# A helical minibinder on nitrogen regulation protein C

The binder covered a largely helical face of nitrogen regulation protein C from Alcaligenaceae, possibly one domain of the full protein. A hydrophobic patch lay within this surface, bordered by polar loops and charged side chains. The structures and binding outcomes described here were all predicted by computer, and none was measured.

Target sequence: MKTNSFNKKQATEKHVKANKADEENKLTNKNRPFTMDLMTNREREIFLLIKKGLTSKECAIALDLSVRTVEVHRTNLIQKYNVKNIVELVFRINQEERIKNKHP

Starting binder, 71 residues: MSIRERIRAEIRRFLRRVKREFGGDEEFFRFLRNMAKEDARNIAGDGSEEEFLEALKAVMDEYLKIMRALQ

Predicted structure:
Amino acid sequence: MKTNSFNKKQATEKHVKANKADEENKLTNKNRPFTMDLMTNREREIFLLIKKGLTSKECAIALDLSVRTVEVHRTNLIQKYNVKNIVELVFRINQEERIKNKHP
Amino acid sequence: MSIRERIRAEIRRFLRRVKREFGGDEEFFRFLRNMAKEDARNIAGDGSEEEFLEALKAVMDEYLKIMRALQ
């Protein structure tokens, strides 16, 4: 399927050029499962500490990272899962785990 | 009531509502409290404690919306 035939006129204009890569990632990520399997090792370490209640500063100390690096990983998680914030991600991951536990 | 007392009261009210509607343990409540404060400070920046309180209320309302939608 070539988007070119339809894209040249109008349909590909839904792929707005200015932020096309970011918007496409956002759209394709809408159906991603809410599992930790999609996380990098560093993202998982940070995510698990956040679930325990650590702030970004506390995560940075625990992992010997800068606060900025922790915040970059948080932003990457938010973008990867297309969620509004890390709280939504925690809640969606927890809910997915509840579903798995009901159907072991 | 001082601004700091108002902040504590809003957080307490929020966590009581979360506990009533969703349950949870102290680890989860600590997570929510710390994250709401961090998000609110990021929104308010160098703003006043009143601006922080307004950001905090908005953040906690958004958290409730998310959790309710997922139940």
């Amino acid at each position: 399927m070539k988007t070119n035939s339809f894209n040249k006129k109008q349909a590909t204009e839904k792929h707005v050029k200015a932020n096309k890569a970011d918007e496409e990632n956002k759209l394709t990520n809408k159906n991603r499962p809410f599992t930790m399997d999609l996380m990098t090792n560093r993202e998982r370490e940070i995510f698990l500490l956040i679930k325990k209640g650590l702030t970004s500063k506390e995560c940075a100390i625990a992992l010997d990272l800068s606060v900025r690096t922790v915040e970059v990983h948080r932003t990457n998680l938010i973008q990867k899962y297309n969620v509004k914030n890390i709280v939504e991600l925690v809640f969606r991951i927890n809910q997915e785990e509840r579903i798995k536990n009901k159907h072991p | 009531m001082s601004i700091r007392e108002r902040i504590r009261a809003e957080i307490r009210r929020f966590l009581r509502r979360v506990k009533r509607e969703f349950g949870g343990d102290e680890e989860f409540f600590r997570f929510l409290r710390n994250m709401a404060k961090e998000d609110a400070r990021n929104i308010a920046g160098d703003g006043s404690e009143e601006e922080f309180l307004e950001a905090l209320k908005a953040v906690m309302d958004e958290y409730l919306k998310i959790m309710r939608a997922l139940q």

The binder's second and third helices supplied most of the interface. They met the target's hydrophobic I50, I86, V87, V90 and F91, hydrogen-bonded along its K52 to S56 stretch, and formed salt bridges with its R74 and K84. Each round altered the current lead, the best design up to that point, and was judged against it.

## Round 1: F31->A

Binder F31, on the second helix, packed against target I50, V87 and V90. Cutting it back to alanine was predicted to impair binding severely, and no reliable bound arrangement emerged. A methyl group probably left bare the hydrophobic surface that the ring had covered. The starting design remained the lead.

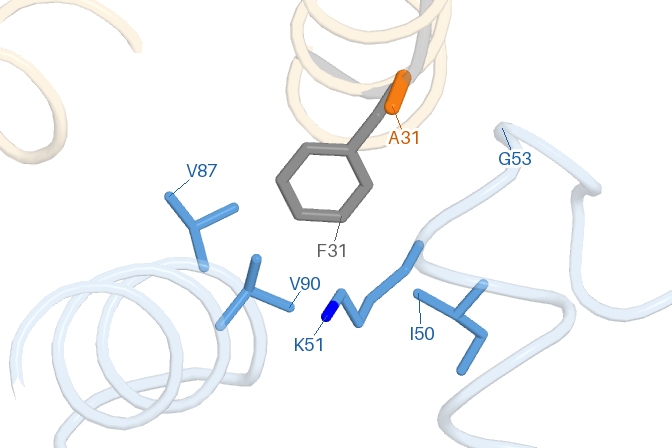
F31->A overlaid on the earlier pose near target I50, V87 and V90, with the old side chain gray, the new one orange and target residues blue. Dashes in these pictures mark polar contacts in a single prediction; the text counts only contacts that most of the models share.

## Round 2: D39->K and Y63->M

Binder D39 formed a salt bridge with target R74, while Y63, on the third helix, rested on target V87. Together, lysine and methionine brought a large predicted loss of binding and left the binder's placement uncertain. Lysine may have repelled the arginine, and methionine lacked tyrosine's flat ring, but their effects could not be separated. Both were discarded.

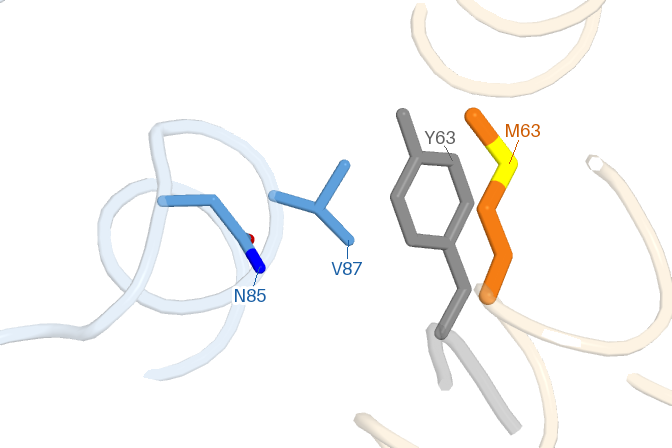
Y63->M beside target N85 and V87.

## Round 3: D39->Y

This time only D39, the partner of target R74, was replaced. Tyrosine was predicted to impair binding greatly, with no dependable pose to examine. A bulky, neutral ring may have fitted poorly where a short acid had sat. Aspartate stayed.

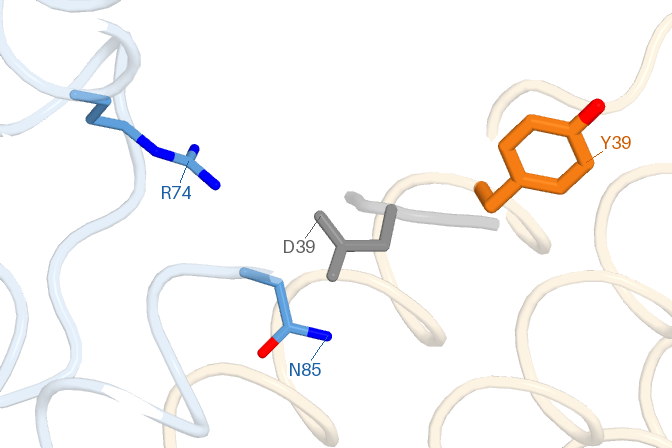
D39->Y overlaid on the earlier pose, with target R74 and N85.

## Round 4: Y63->R

Arginine replaced the binder tyrosine that lay on target V87. Predicted binding fell sharply, and again the complex could not be modelled with confidence. A flexible, charged side chain was probably a poor cover for valine's nonpolar surface, and the change was dropped.

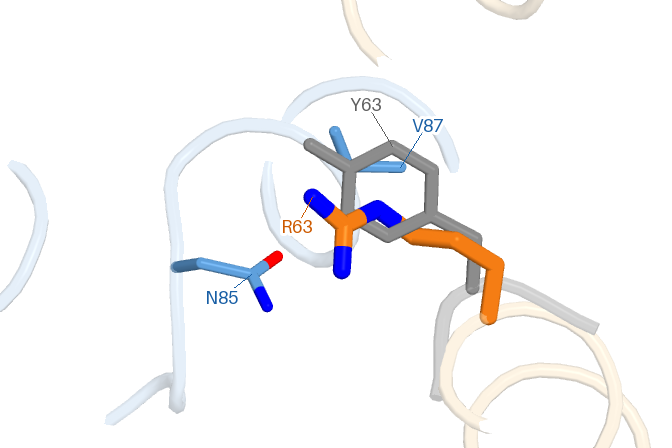
Y63->R next to target N85 and V87.

## Round 5: M35->F

Binder M35, one helical turn from F31, touched target I86 and V87. Phenylalanine was predicted to impair binding and was not kept. The ring retained those partners and reached target I50 and L54 too, but binder E38 lost its hydrogen bond to the backbone of target S56. The rigid ring may have crowded the site enough to disturb neighbouring polar contacts.

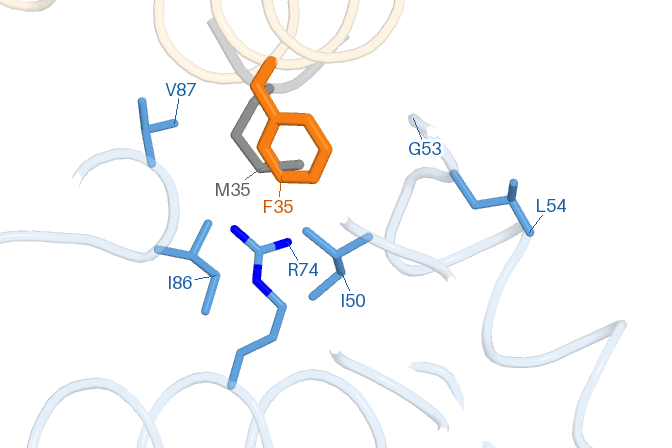
M35->F among target I50, L54, I86 and V87.

## Round 6: F28->M

Near the start of the second helix, binder F28 packed against target F91. Exchanging it for methionine was predicted to improve binding greatly, and this design became the current lead.

M28 had no lasting contact with the target, although binder M35 now reached target I50. The contacts hardly explained so large a gain. Possibly the slimmer, more flexible side chain let the helix settle better onto the hydrophobic patch.

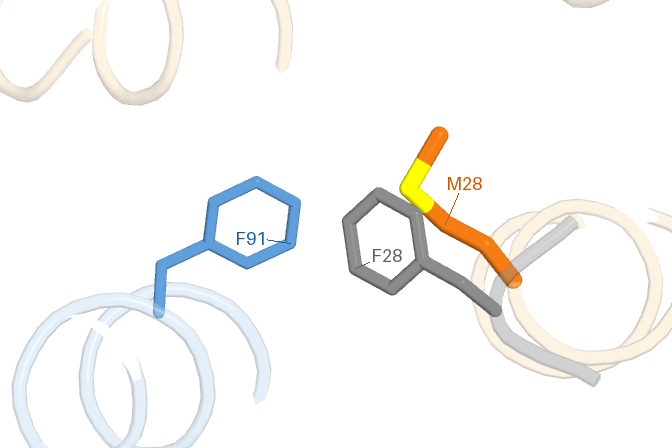
F28->M with target F91.

## Round 7: F31->D

In the lead carrying M28, binder F31 still lay against target I50, V87 and V90. Aspartate was predicted to impair binding drastically, and no trustworthy pose was found. Burying a carboxylate among nonpolar groups costs it its hydration, which probably compounded the loss of the ring. The change was rejected.

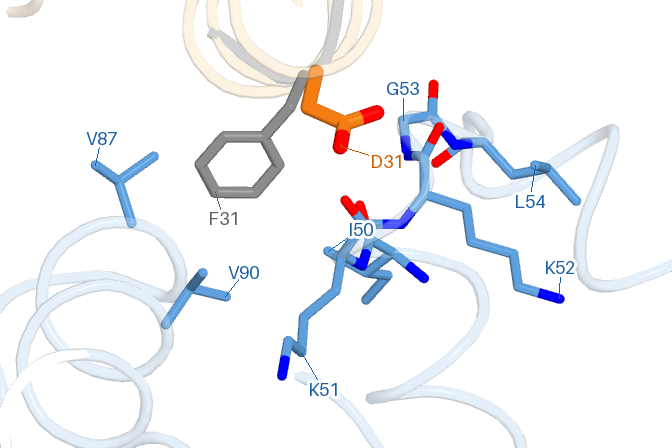
F31->D overlaid on the earlier pose, near target I50, V87 and V90.

## Round 8: R30->L and F31->L

Binder R30 leaned on target G53, next to F31 and its partners, target I50, V87 and V90. Placing leucine at both positions caused a steep drop in predicted binding, without a well-defined complex. Leucine may have been too small to stand in for the ring, although the loss of arginine could also have contributed. Neither change was retained.

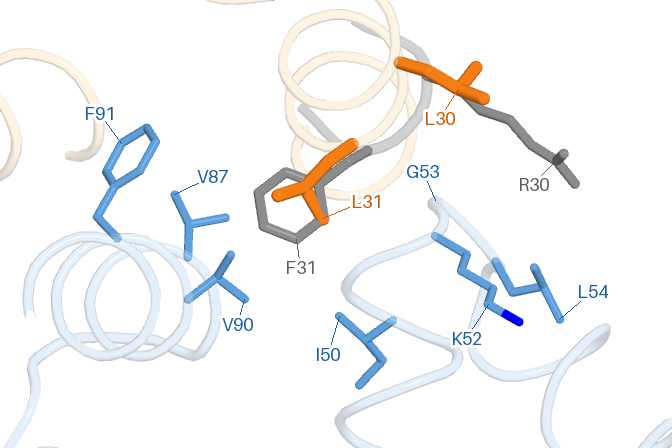
R30->L and F31->L near target I50, G53, V87 and V90.

## Round 9: R30->E and L32->K

Binder R30 touched target G53, and L32 packed on target V87. Glutamate and lysine together were predicted to impair binding heavily, so the current lead stood.

The binder adopted a different pose. E30 had no stable partner, while K32 hydrogen-bonded to the backbone of target G53 and paired with target E58. Charge placed beside the hydrophobic patch may have disfavored the original arrangement, and the new polar contacts evidently did not compensate.

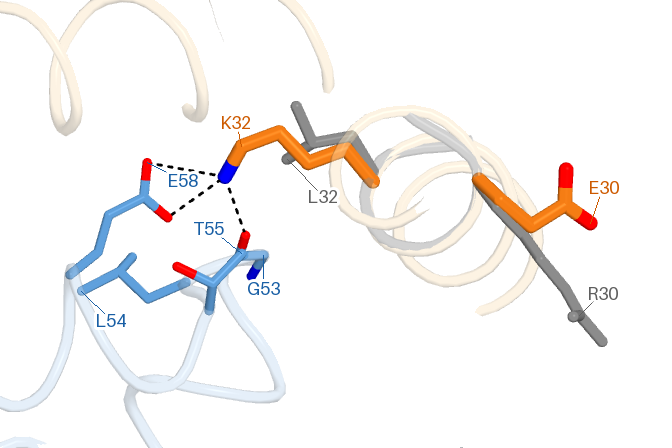
R30->E and L32->K in superimposed binders, with target G53, L54, T55 and E58.

## Round 10: D39->Y

Tyrosine was tried again in place of binder D39, still paired with target R74, now with M28 present. The predicted impairment was again large, and the change was dropped. The binder shifted, and Y39 held no consistent target contact, supporting the inference that the ring did not suit this position.

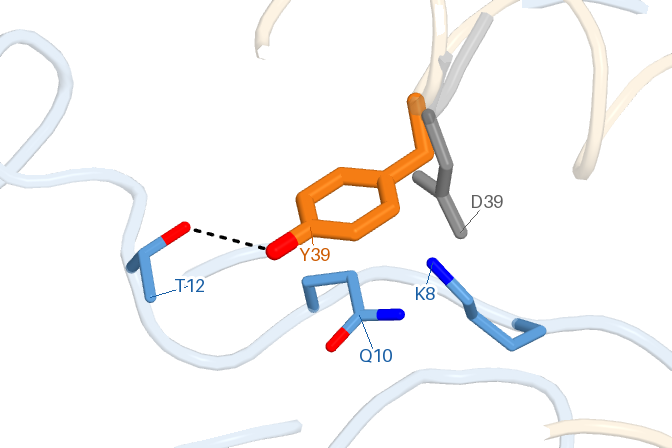
D39->Y in superimposed binders, with target K8, Q10 and T12.

## Round 11: F31->L and D39->E

Both substitutions preserved chemical class: leucine for F31, which covered target I50, V87 and V90, and glutamate for D39, which bridged to target R74. The pair was predicted to impair binding severely and was set aside.

L31 kept target I50 and V90 but lost V87, and E39 merely grazed target N85. Binder M28 gained target F91 as M35 lost I50. Size and shape apparently mattered beyond hydrophobicity or charge, though neither change could be blamed alone.

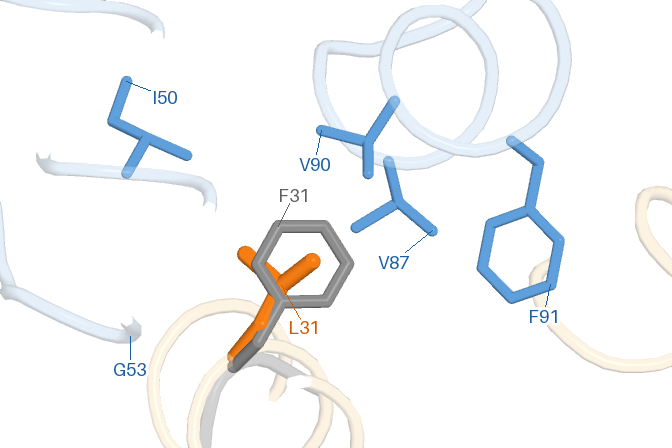
F31->L near target I50, V87, V90 and F91.

## Round 12: E38->Q

Binder E38 packed on target S56, hydrogen-bonded to its side chain and backbone, and formed a salt bridge with target R74. Glutamine left predicted binding about the same, and the current lead was unchanged. Q38 preserved the hydrogen bonds while giving up the packing and the salt bridge, suggesting that negative charge was dispensable here.

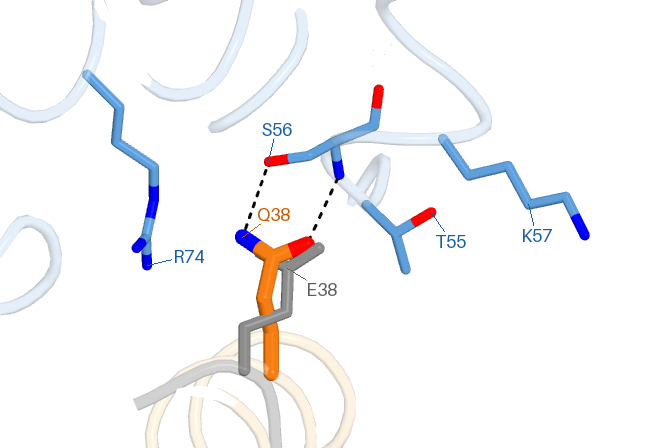
E38->Q beside target S56 and R74.

## Round 13: Y63->F

In the current lead, binder Y63 lay against target N85 and V87. Removing its hydroxyl was predicted to impair binding, so tyrosine stayed.

F63 kept only target V87. Binder D39 lost its bridge to target R74 and L70 lost target F91, although M28 picked up F91 and F31 reached target I86. Tyrosine probably suited this boundary because it offered a ring to the valine and a polar tip near the asparagine.

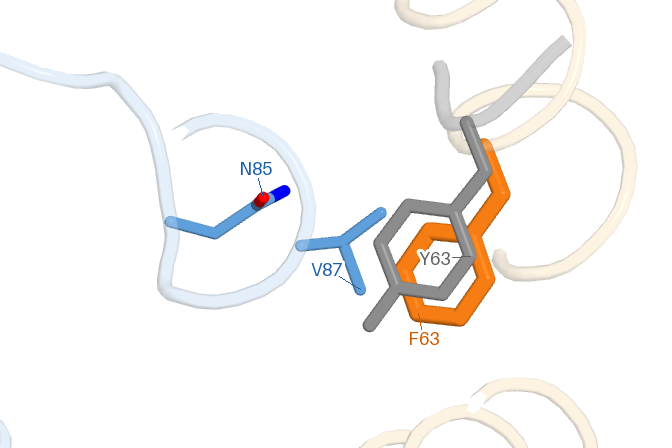
Y63->F with target N85 and V87.

## Round 14: I66->S

Binder I66, on the third helix, packed against target E88. With serine there, predicted binding weakened, and the change was not adopted.

S66 still touched E88 and added a hydrogen bond to target N85, while binder M28 reached target F91. However, the salt bridge between binder E62 and target K84 disappeared. The new hydrogen bond probably could not repay that loss and the removal of isoleucine's bulk.

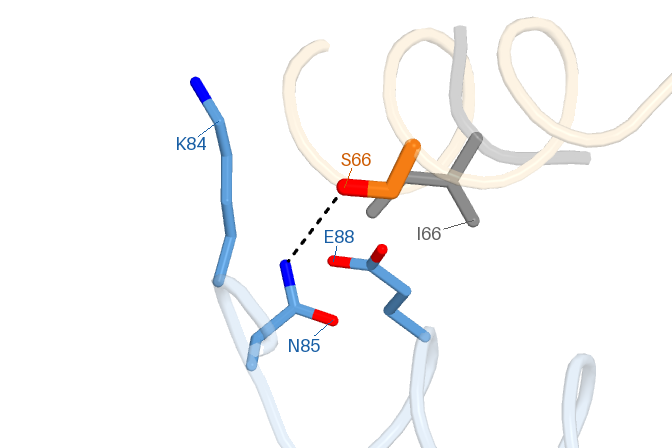
I66->S near target K84, N85 and E88.

## Round 15: E38->D

This change shortened binder E38, the partner of target S56 and R74, by a methylene group. Aspartate was predicted to improve binding and was carried into the current lead.

D38 kept the S56 hydrogen bonds and the R74 salt bridge, and packed on target T55. Binder N42 also gained a hydrogen bond to target E71. The shorter side chain may have allowed a closer fit, enough to offset the nearness of its own negative charge to E71.

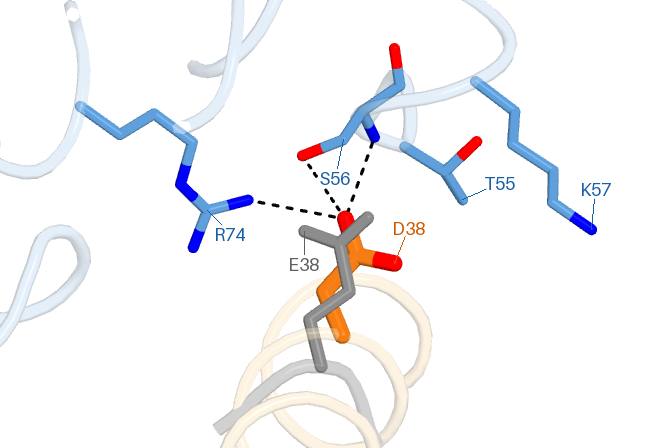
E38->D with target T55, S56 and R74.

## Round 16: M35->S and D38->F

Binder M35 packed on target I50 and V87. D38 engaged target T55, S56 and R74 and sat near the like charge of E71. Serine and phenylalanine together were predicted to improve binding, making this design the current lead.

S35 only brushed target I50, R74, I86 and V87. F38 gave up the S56 hydrogen bonds and lay against target E71 and R74, and neither it nor binder D39 formed a salt bridge with R74. Binder E27 gained target K52, F31 traded target G53 for I86, and L32 moved from target F91 to V87.

An aromatic face can pack well against arginine, and a neutral ring avoids repelling glutamate. The small serine may have made room for this arrangement, but neither change was tested alone.

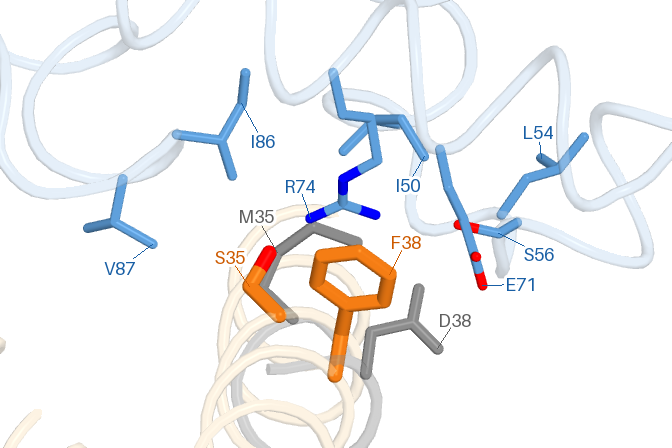
M35->S and D38->F among target I50, E71, R74, I86 and V87.

## Round 17: S35->P and F38->E

Proline replaced binder S35, which lightly touched the hydrophobic patch and target R74, and glutamate replaced F38, which rested on target E71 and R74. A large impairment of binding was predicted, and both changes were discarded.

P35 packed on target V87, and E38 recovered the contacts with target T55, S56 and R74. Binder L32 regained target F91, but E27 lost target K52 and F31 lost target I86. Proline lacks a backbone NH and may have distorted the helix, although removing the ring could also have been costly.

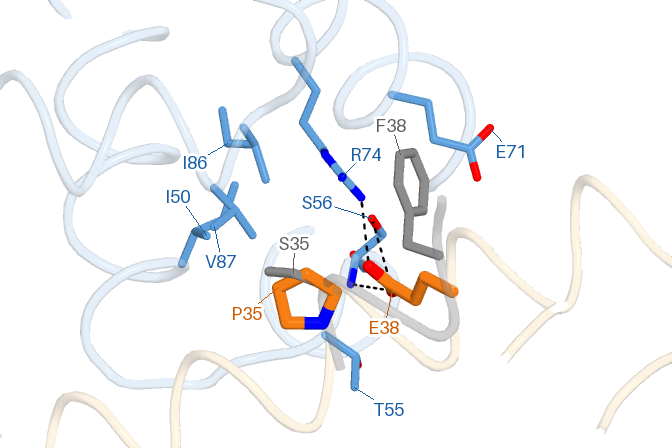
S35->P and F38->E near target S56, E71, R74 and V87.

## Round 18: F31->M and S35->M

Binder F31 now covered target I50, K51, I86, V87 and V90, with S35 making only glancing contact nearby. Methionine at both positions was predicted to impair binding, and the current lead was retained.

M31 lost target I86 and V87, while M35 packed on both, as well as on target I50 and R74. Two flexible chains apparently covered the patch less effectively than a ring with a small neighbour.

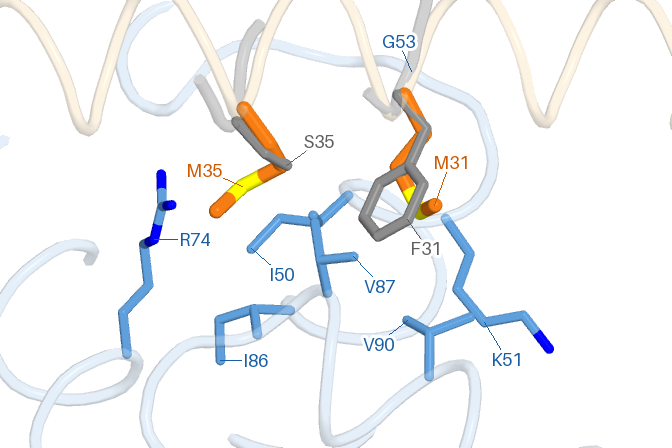
F31->M and S35->M with target I50, K51, R74, I86, V87 and V90.

## The resulting design

The best design came from round 16 and differed from the start by F28->M, M35->S and E38->F, the last by way of aspartate. Its interface was modelled with confidence, and it was predicted to bind far better than the starting binder.

Final binder: MSIRERIRAEIRRFLRRVKREFGGDEEMFRFLRNSAKFDARNIAGDGSEEEFLEALKAVMDEYLKIMRALQ

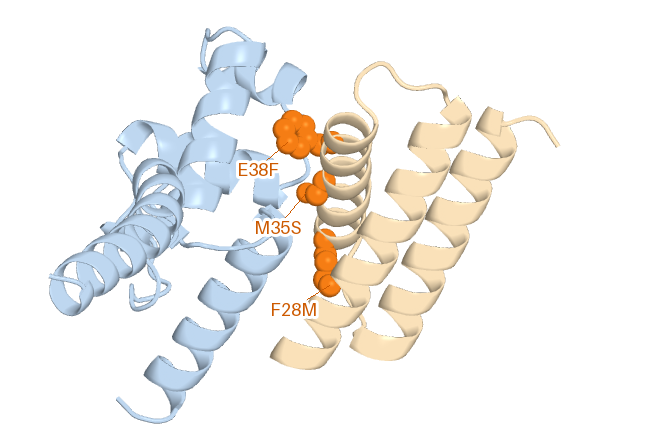
The whole final complex, with the target pale blue, the binder pale orange and side chains that differ from the start as orange spheres.

## What the predictions favored

On the binder's second helix, the predictions favored phenylalanine at 31, spread over target I50, I86, V87 and V90. Every design that replaced it fared worse, although only alanine and aspartate were tested alone. Methionine was preferred to phenylalanine at 28, despite making no steady contact. Binder L32 covered target V87, while R30 and N34 hydrogen-bonded to the target backbone at K52 and G53.

Toward target E71 and R74, the best combination was a small serine at binder 35 with an aromatic ring at 38. With methionine at 35, aspartate at 38 was preferred to glutamate. Aspartate also remained the choice at 39, even though the final design lacked its salt bridge.

On the binder's third helix, the predictions favored tyrosine at 63, across target N85 and V87, and isoleucine over serine at 66, against target E88. Binder E62 paired with target K84, and M67 and L70 covered target F91, though these binder positions were never varied.

The changes to avoid were charged side chains facing the hydrophobic patch, a smaller residue at binder 31, a bulky ring at 35 or 39, and probably proline within the second helix. Added contacts were no guarantee of better predicted binding, particularly when they came with the loss of others nearby.